# Notebook: a two-helix minibinder against a Sesamum cytochrome

The binder covers a mostly helical face of the target, a cytochrome from Sesamum. Greasy patches around Tyr36, Val46, Leu47, Phe59, Ala67, Ala68 and Met71 sit among acidic residues (Asp39, Glu58, Asp61, Glu74) and two histidines, His40 and His64. The binder is a 68-residue minibinder. Its helix 1 provides most of the contacts, and helix 2 adds a smaller set around Gly65 to Leu70.

Every structure and every outcome here is computed by a prediction model; no assay has measured any of it.

Target sequence: MGAESKVFTHSQVSAHNTSEDCWVIINAKVYNVTNYLNDHPGGDEVLLAAAGKDASEEFEDVGHGSAARLMLDEFYVGEIDPSIKLAMKIGDTTLGPIKERKVEVDK

Starting binder sequence: QNNMSLKIKIAILTLILIMLRILFRRLKRALKNGGGEYAKEIRAFIKEVEREMKNAEEKLKEAKAKAQ

This is the structural model for those sequences.
Amino acid sequence: MGAESKVFTHSQVSAHNTSEDCWVIINAKVYNVTNYLNDHPGGDEVLLAAAGKDASEEFEDVGHGSAARLMLDEFYVGEIDPSIKLAMKIGDTTLGPIKERKVEVDK
Amino acid sequence: QNNMSLKIKIAILTLILIMLRILFRRLKRALKNGGGEYAKEIRAFIKEVEREMKNAEEKLKEAKAKAQ
Repeated sequence: MGAESKVFTHSQVSAHNTSEDCWVIINAKVYNVTNYLNDHPGGDEVLLAAAGKDASEEFEDVGHGSAARLMLDEFYVGEIDPSIKLAMKIGDTTLGPIKERKVEVDK
Repeated sequence: QNNMSLKIKIAILTLILIMLRILFRRLKRALKNGGGEYAKEIRAFIKEVEREMKNAEEKLKEAKAKAQ
């Protein structure tokens, strides 16, 4: 049973970069974490470093358990457009054939 | 090397700790209300949340030290 997923561009997400309107991108998913800023004075200054940005590498680097993932899912608002992500990867890294075609985002 | 990436790590660890503290409070409230048939499972989950909080706190301390 899925809710409808909204699809955003990076530009749309990056506009949500203030303490009153704070979104982050983690693993192509978009989360509105604004309400956490209101519950933790001083946390807003720290969290603004990630506001409107892709924090996927940092999220995976620090590691996390299932409880943090469960809570994060509560604030899900949509996803980054997979077509744009693929196009950026082709133009940014290689133009030739990819040595190994891993289709983790095959759809 | 990359101060922005380290600042983002600190932000993410802070977010994780905030989320875990909210969940911890919710689970404690559920136990205070009796927990019902699920009291044992709630206690086990509280232990898991505490473990995750301790790990994130250690990593946050490490990240802040690197930012110095």

The starting design is the first incumbent. Each step changes the incumbent of that moment.

## Step 1: I8V, I12V, E52Q

Two helix 1 isoleucines become valine, and Glu52 on helix 2 becomes glutamine. Benchmarked against the incumbent, the triple variant is predicted to rank lower for binding, so the incumbent stays.

Ile8 rests against target Ala50, Ala55 and Glu58; Val8 keeps only Glu58. Val12 trades Ala55 for Glu58 and holds Phe59. Glu52 hydrogen-bonds to the target backbone at Ser66, Ala67 and Ala68, and Gln52 loses all three bonds. The shorter side chains and missing bonds plausibly add up, but their shares can't be separated.

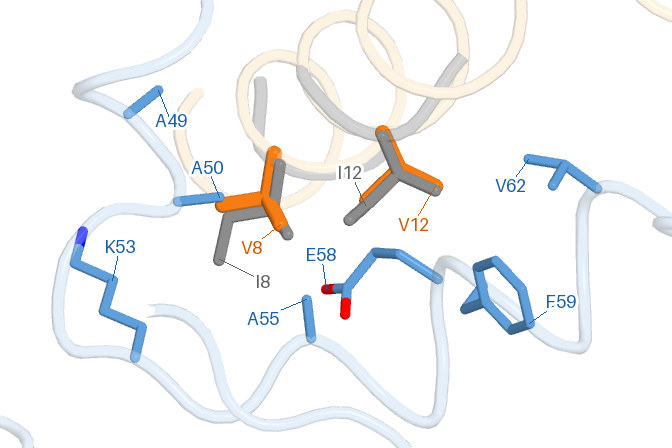
Close-up of I8V and I12V near target Ala50, Ala55, Glu58 and Phe59, with the old side chains gray, the new ones orange and the target's residues blue. These views use one predicted model apiece and draw its polar contacts as dashes; a bond that most other predictions lack is treated as absent in the text.

## Step 2: K7I, K9N, I18L

Three helix 1 residues change: Lys7 to isoleucine, Lys9 to asparagine, Ile18 to leucine. Introducing them together is predicted to lower binding to the target, and the incumbent is kept.

Residue 7 only grazes target Ala49 either way, and Leu18 keeps Ile18's contacts with Tyr36 and His40. Lys9 changes more: it pairs its charge with Asp61 and lies along Glu58 and Val62, while Asn9 reaches only Glu58. Losing a positive charge beside acidic residues may contribute, though the mutations come as a set.

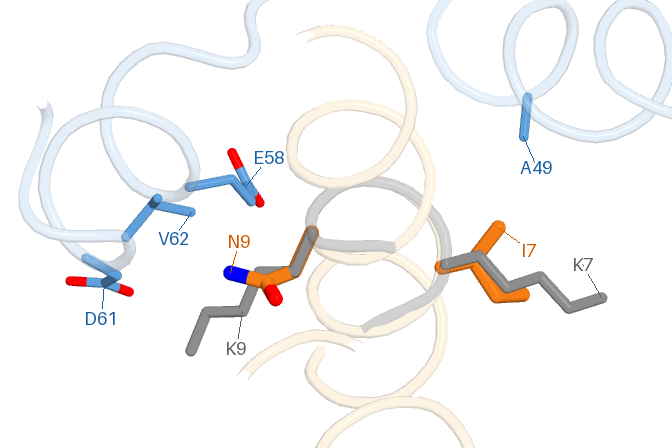
Close-up of K9N and K7I near target Ala49, Glu58, Asp61 and Val62.

## Step 3: K9A, I16M

Lys9 becomes alanine and Ile16, also on helix 1, becomes methionine. Taken as a pair, the mutations appear binding-neutral in the prediction, and the incumbent remains in place.

Ala9 gives up the salt bridge with target Asp61 and keeps only Glu58. Met16 moves from Phe59 and Ala68 to His64 and Ala68. The lost salt bridge brings no visible penalty here; whether Met16 compensates for it, the contacts can't say.

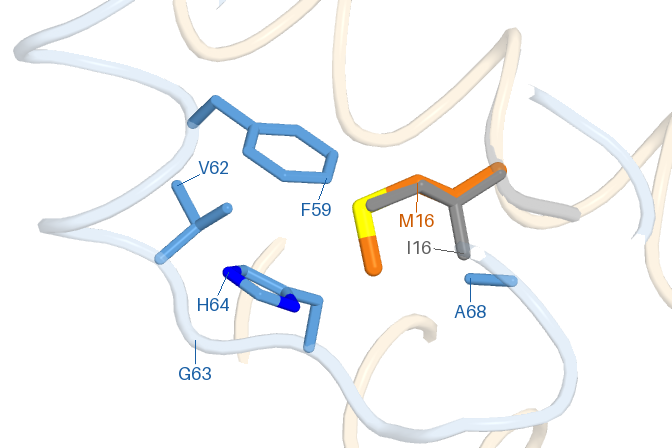
Close-up of I16M near target Phe59, His64 and Ala68.

## Step 4: I10W, L15M, E52W

Ile10 and Leu15 on helix 1 become tryptophan and methionine, and Glu52 on helix 2 becomes tryptophan. For this variant, the predicted binding affinity declines sharply. The incumbent is unchanged.

In the incumbent, Ile10 brushes target Val46, Leu15 rests on Val33 and Tyr36, and Glu52 holds its backbone hydrogen bonds. The model finds no dependable placement for the variant, so its new contacts can't be read. Tryptophan lacks the carboxylate that Glu52 uses, a likely cost, but the other two mutations may matter as much.

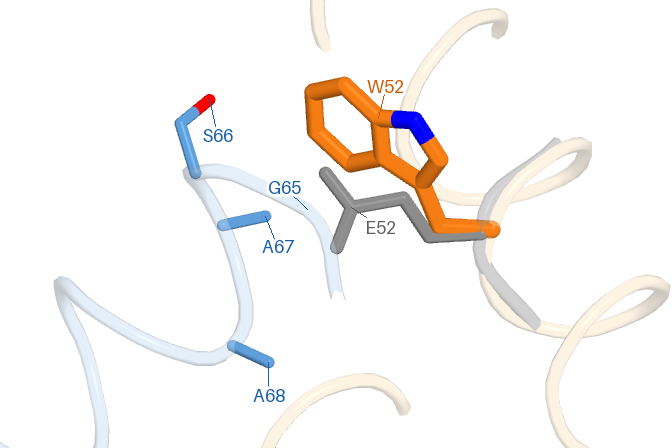
Close-up of E52W near target Gly65, Ser66, Ala67 and Ala68, with the variant laid onto the earlier design's pose.

## Step 5: L20R, L23I

Two helix 1 leucines change, Leu20 to arginine and Leu23 to isoleucine. Versus the incumbent, the pair is predicted to bind worse, and it is set aside.

Leu20 sits on target Ala67 and Ala68; Arg20 merely skims His64, Gly65 and Ala68. Ile23 retains Leu23's contacts with Ala67 and Met71. Nearby, Glu52 loses its packing on Ala67 and its bonds to the backbone of Ser66 and Ala67. A charged side chain probably suits this alanine-lined patch poorly.

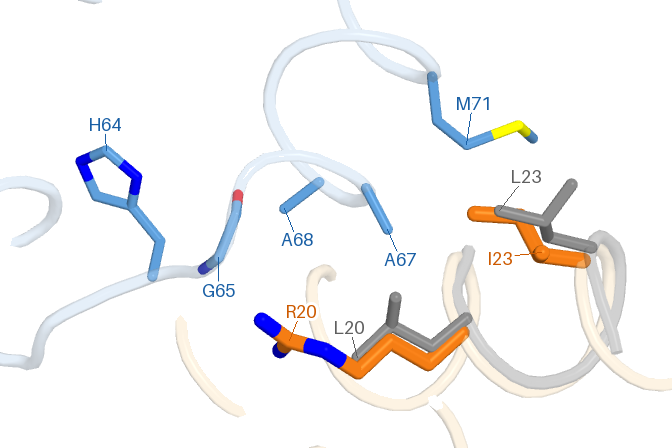
Close-up of L23I and L20R near target His64, Ala67, Ala68 and Met71.

## Step 6: I18W, E57R

Ile18 on helix 1 becomes tryptophan, and Glu57 on helix 2 becomes arginine. Benchmarked against the incumbent, the I18W and E57R variant is predicted to rank higher for binding. It becomes the new incumbent.

Ile18 touches target Tyr36 and His40. Trp18 covers Asn35, Tyr36, His40 and Phe75 and hydrogen-bonds to Asp39. Residue 57 has no steady target contact before or after. The large aromatic surface of Trp18, with its polar NH, is a reasonable explanation, although E57R is not tested separately.

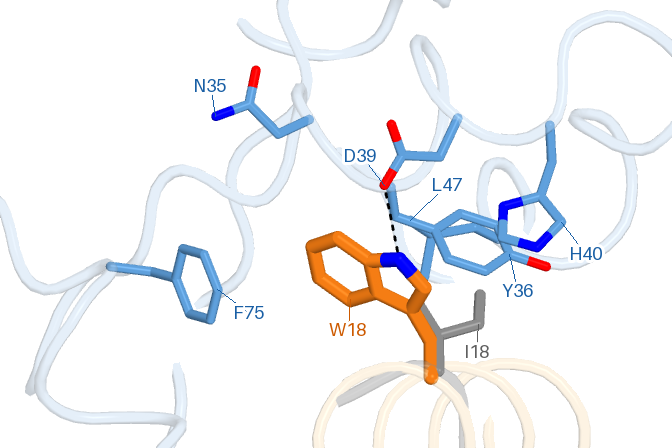
Close-up of I18W near target Asn35, Tyr36, Asp39, His40 and Phe75.

## Step 7: A11L, I16F

On helix 1, Ala11 becomes leucine and Ile16 becomes phenylalanine. Introducing both is predicted to lower binding to the target by a large margin, so the incumbent holds.

On paper, contacts grow. Leu11 adds target Val46 to Ala11's Leu47, and Phe16 adds His64 to Phe59 and Ala68. Ile12, however, slips from Ala55 to Glu58. The listed contacts don't explain so large a drop; crowding by two bulkier side chains is possible but not shown.

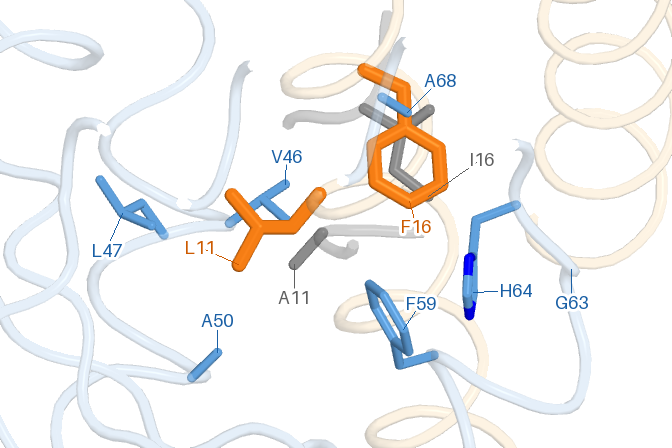
Close-up of I16F and A11L near target Val46, Leu47, Phe59, His64 and Ala68.

## Step 8: A11K, L15I, E52M

Ala11 becomes lysine and Leu15 isoleucine on helix 1, while Glu52 on helix 2 becomes methionine. Taken together, these mutations appear in the prediction to disfavor binding strongly. The incumbent carries on.

Before the change, Ala11 touches target Leu47, Leu15 touches Val33, and Glu52 bonds to the backbone of Ser66, Ala67 and Ala68. The variant's pose is too uncertain to show what replaces them. Methionine cannot supply Glu52's charged hydrogen bonds, which may be part of the loss.

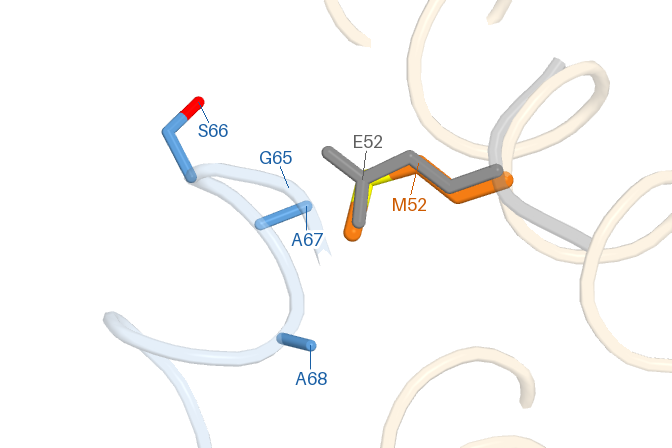
Close-up of E52M near target Gly65, Ser66, Ala67 and Ala68, with the variant laid onto the earlier design's pose.

## Step 9: I8H, A11V, M19A

Three helix 1 positions change: Ile8 to histidine, Ala11 to valine, Met19 to alanine. For this variant, the predicted binding affinity falls steeply, and the incumbent survives.

Ile8 rests on target Ala55 and Glu58, Ala11 on Leu47, and Met19 on Met71, Leu72 and Phe75. No trustworthy pose emerges for the variant. Cutting Met19 down to alanine removes much greasy surface, a plausible cost, but the blame can't be divided among the three.

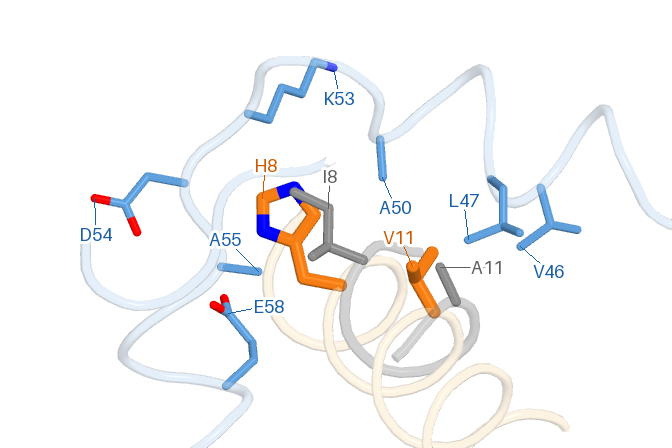
Close-up of I8H and A11V near target Leu47, Ala50, Ala55 and Glu58.

## Step 10: S5A, L23M

Ser5 becomes alanine and Leu23 becomes methionine, both on helix 1. Versus the incumbent, the pair is predicted to bind worse, and the incumbent is retained.

Ser5 hydrogen-bonds to target Glu58; Ala5 has no hydroxyl and just grazes it. Met23 keeps Met71 but exchanges Ala67 for Leu70. The missing hydrogen bond is the clearest loss, though Met23 may share responsibility.

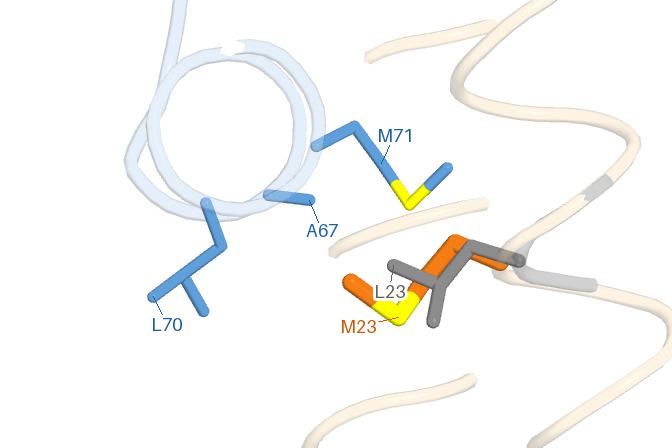
Close-up of L23M near target Ala67, Leu70 and Met71.

## Step 11: M4E, A63V

Met4, near the start of helix 1, becomes glutamate, and Ala63 on helix 2 becomes valine. Benchmarked against the incumbent, the M4E and A63V variant is predicted to rank higher for binding. It takes over as incumbent.

Met4 hardly meets target Lys53, whereas Glu4 forms a salt bridge with it. Residue 63 has no steady contact in either version, and Lys59 drops its hydrogen bond to the backbone of Val62. Opposite charges at Lys53 probably help, with A63V's share unknown.

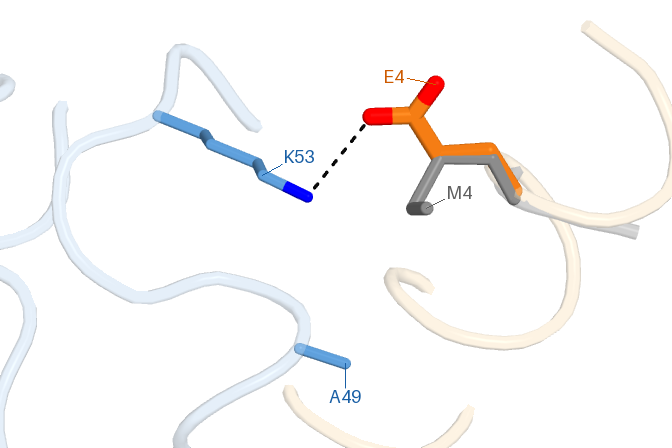
Close-up of M4E near target Ala49 and Lys53.

## Step 12: I10A, L15F

Ile10 becomes alanine and Leu15 phenylalanine, both on helix 1. Introducing this pair is predicted to lower binding to the target greatly; the incumbent stands.

Ala10 loses the slight touch on target Val46. Phe15 keeps Val33 and Tyr36 and adds Leu72 and Phe75. Elsewhere, Ser5 loses its bond to Glu58, and Ile8 leaves Ala50 and Ala55. The larger aromatic may shift the helix enough to cost these contacts, an inference that I10A clouds.

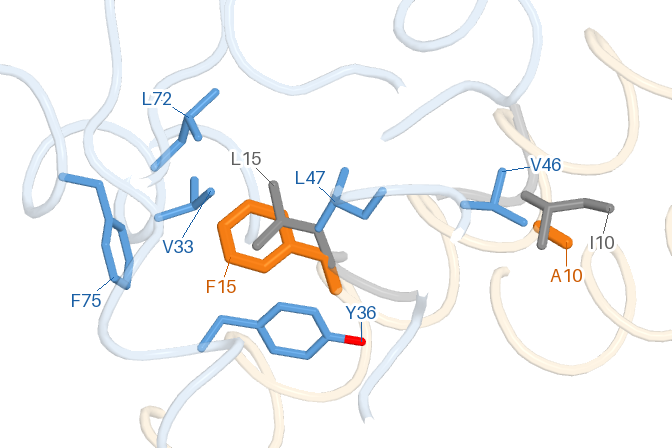
Close-up of L15F and I10A near target Val33, Tyr36, Val46, Leu72 and Phe75.

## Step 13: I10E, E52F

Ile10 on helix 1 becomes glutamate, and Glu52 on helix 2 becomes phenylalanine. Taken together, they appear in the prediction to disfavor binding strongly, leaving the incumbent as it was.

Glu10 lies against target Val46, an awkward neighbor for a charge. Phe52 still covers Gly65 and Ala67 but makes none of Glu52's backbone hydrogen bonds. Since the packing survives, the lost polar contacts are the likelier problem at 52, with I10E a possible partner in the decline.

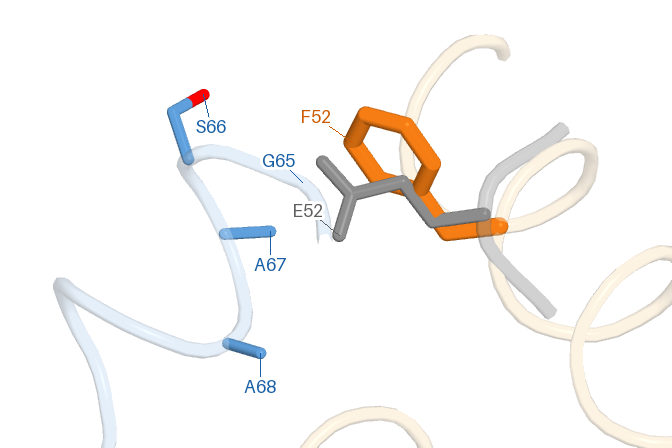
Close-up of E52F near target Gly65, Ser66, Ala67 and Ala68.

## Step 14: I16S, A39E, E48Q

Ile16 on helix 1 becomes serine; on helix 2, Ala39 becomes glutamate and Glu48 glutamine. For this variant, the predicted binding affinity improves, and it is the new incumbent.

Ile16 packs against target Phe59 and Ala68. Ser16 gives that up for a hydrogen bond to His64. Residue 39 has no steady contact before or after, and Gln48 keeps Glu48's hydrogen bond to Ser66. A small polar side chain beside a histidine is a sensible match, but the gain belongs to the set.

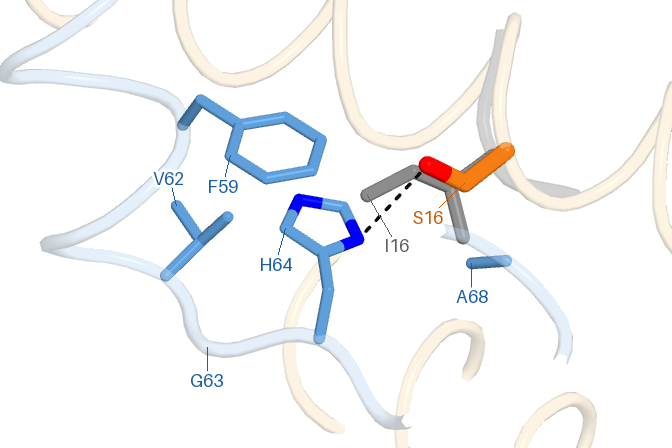
Close-up of I16S near target Phe59, His64 and Ala68.

## Step 15: K9L, I22R

On helix 1, Lys9 becomes leucine and Ile22 becomes arginine. Versus the incumbent, the pair is predicted to bind far worse, and the incumbent persists.

Leu9 loses the salt bridge with target Asp61 and the packing on Val62. Arg22 gains a hydrogen bond to Asn35 and a salt bridge with Asp39, but Trp18 loses its own hydrogen bond to Asp39. The contacts don't settle why the fall is so large: K9A loses the same salt bridge in a pair predicted neutral.

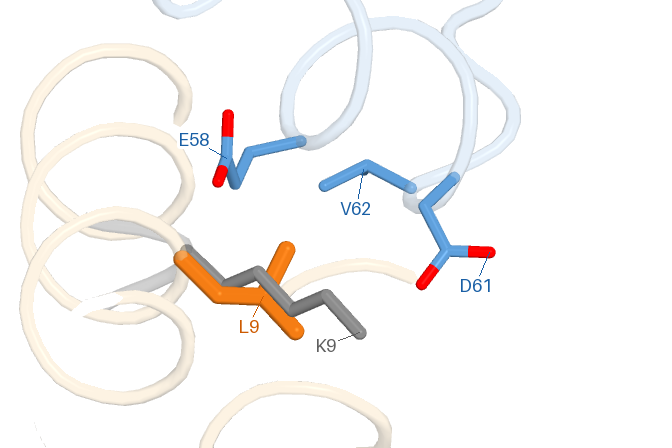
Close-up of K9L near target Glu58, Asp61 and Val62.

## Step 16: W18Q, Q48E

Trp18 on helix 1 becomes glutamine, and Gln48 on helix 2 returns to glutamate. Benchmarked against the incumbent, the W18Q and Q48E variant is predicted to rank lower for binding, and the incumbent is kept.

Gln18 holds target Tyr36 and His40 but loses Asn35, Phe75 and the hydrogen bond to Asp39. Glu48 only brushes Ser66, without Gln48's hydrogen bond. The smaller, non-aromatic side chain at 18 likely costs contact area, while Q48E may add to the loss.

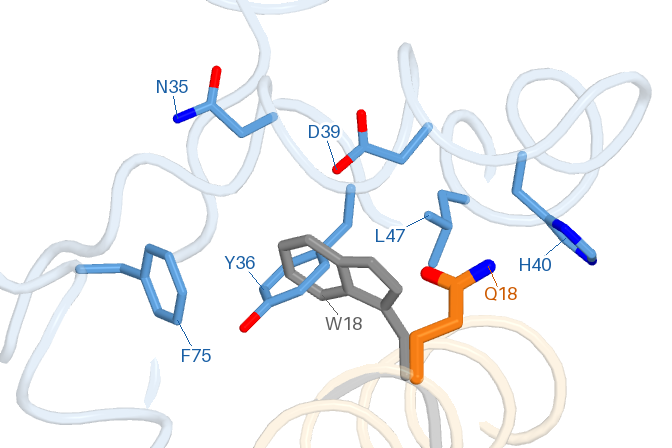
Close-up of W18Q near target Asn35, Tyr36, Asp39, His40 and Phe75.

## The overall best

The best design is the incumbent from the I16S, A39E and E48Q step, which also carries I18W, E57R, M4E and A63V. It is predicted to bind far better than the starting design.

Final binder sequence: QNNESLKIKIAILTLSLWMLRILFRRLKRALKNGGGEYEKEIRAFIKQVEREMKNAREKLKEVKAKAQ

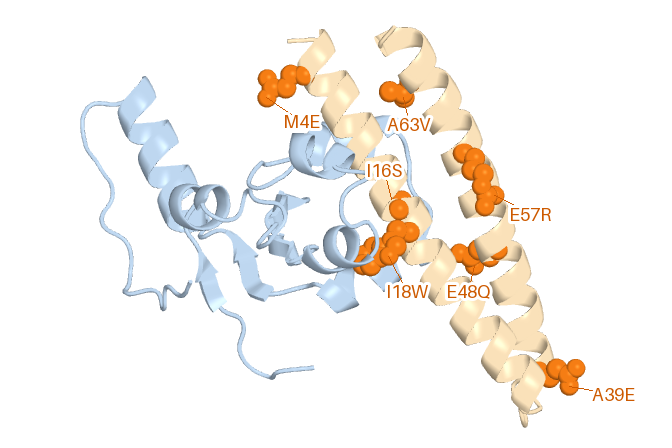
The whole final complex, target pale blue and binder pale orange, with the side chains that differ from the start as orange spheres.

## What this target wants from a binder

The predictions favor a helix 1 that is greasy along its core and polar at chosen points. Position 18 gives the clearest lesson: a tryptophan over target Tyr36, His40 and Phe75, bonded to Asp39, is favored over isoleucine, and replacing it with glutamine coincides with a loss. Ile8, Ile12, Met19 and Leu20 are best left as medium or large hydrophobics, since every set that trims them or makes them polar is predicted worse.

Charge and polarity seem to pay where the target offers a partner: glutamate at 4 for Lys53, serine at 5 for Glu58, serine at 16 for His64. Lys9 suits Asp61, but its salt bridge may be dispensable. At 52, keep glutamate; glutamine, tryptophan, methionine and phenylalanine all appear in weaker sets.

Ala11, Ile10 and Leu15 deserve caution: each set that alters them is predicted far worse, though never with one of them changed alone. Avoid assuming that more contacts mean better binding, as the A11L and I16F pair shows. The mutations at 39, 57 and 63 touch nothing steadily, so their roles remain open.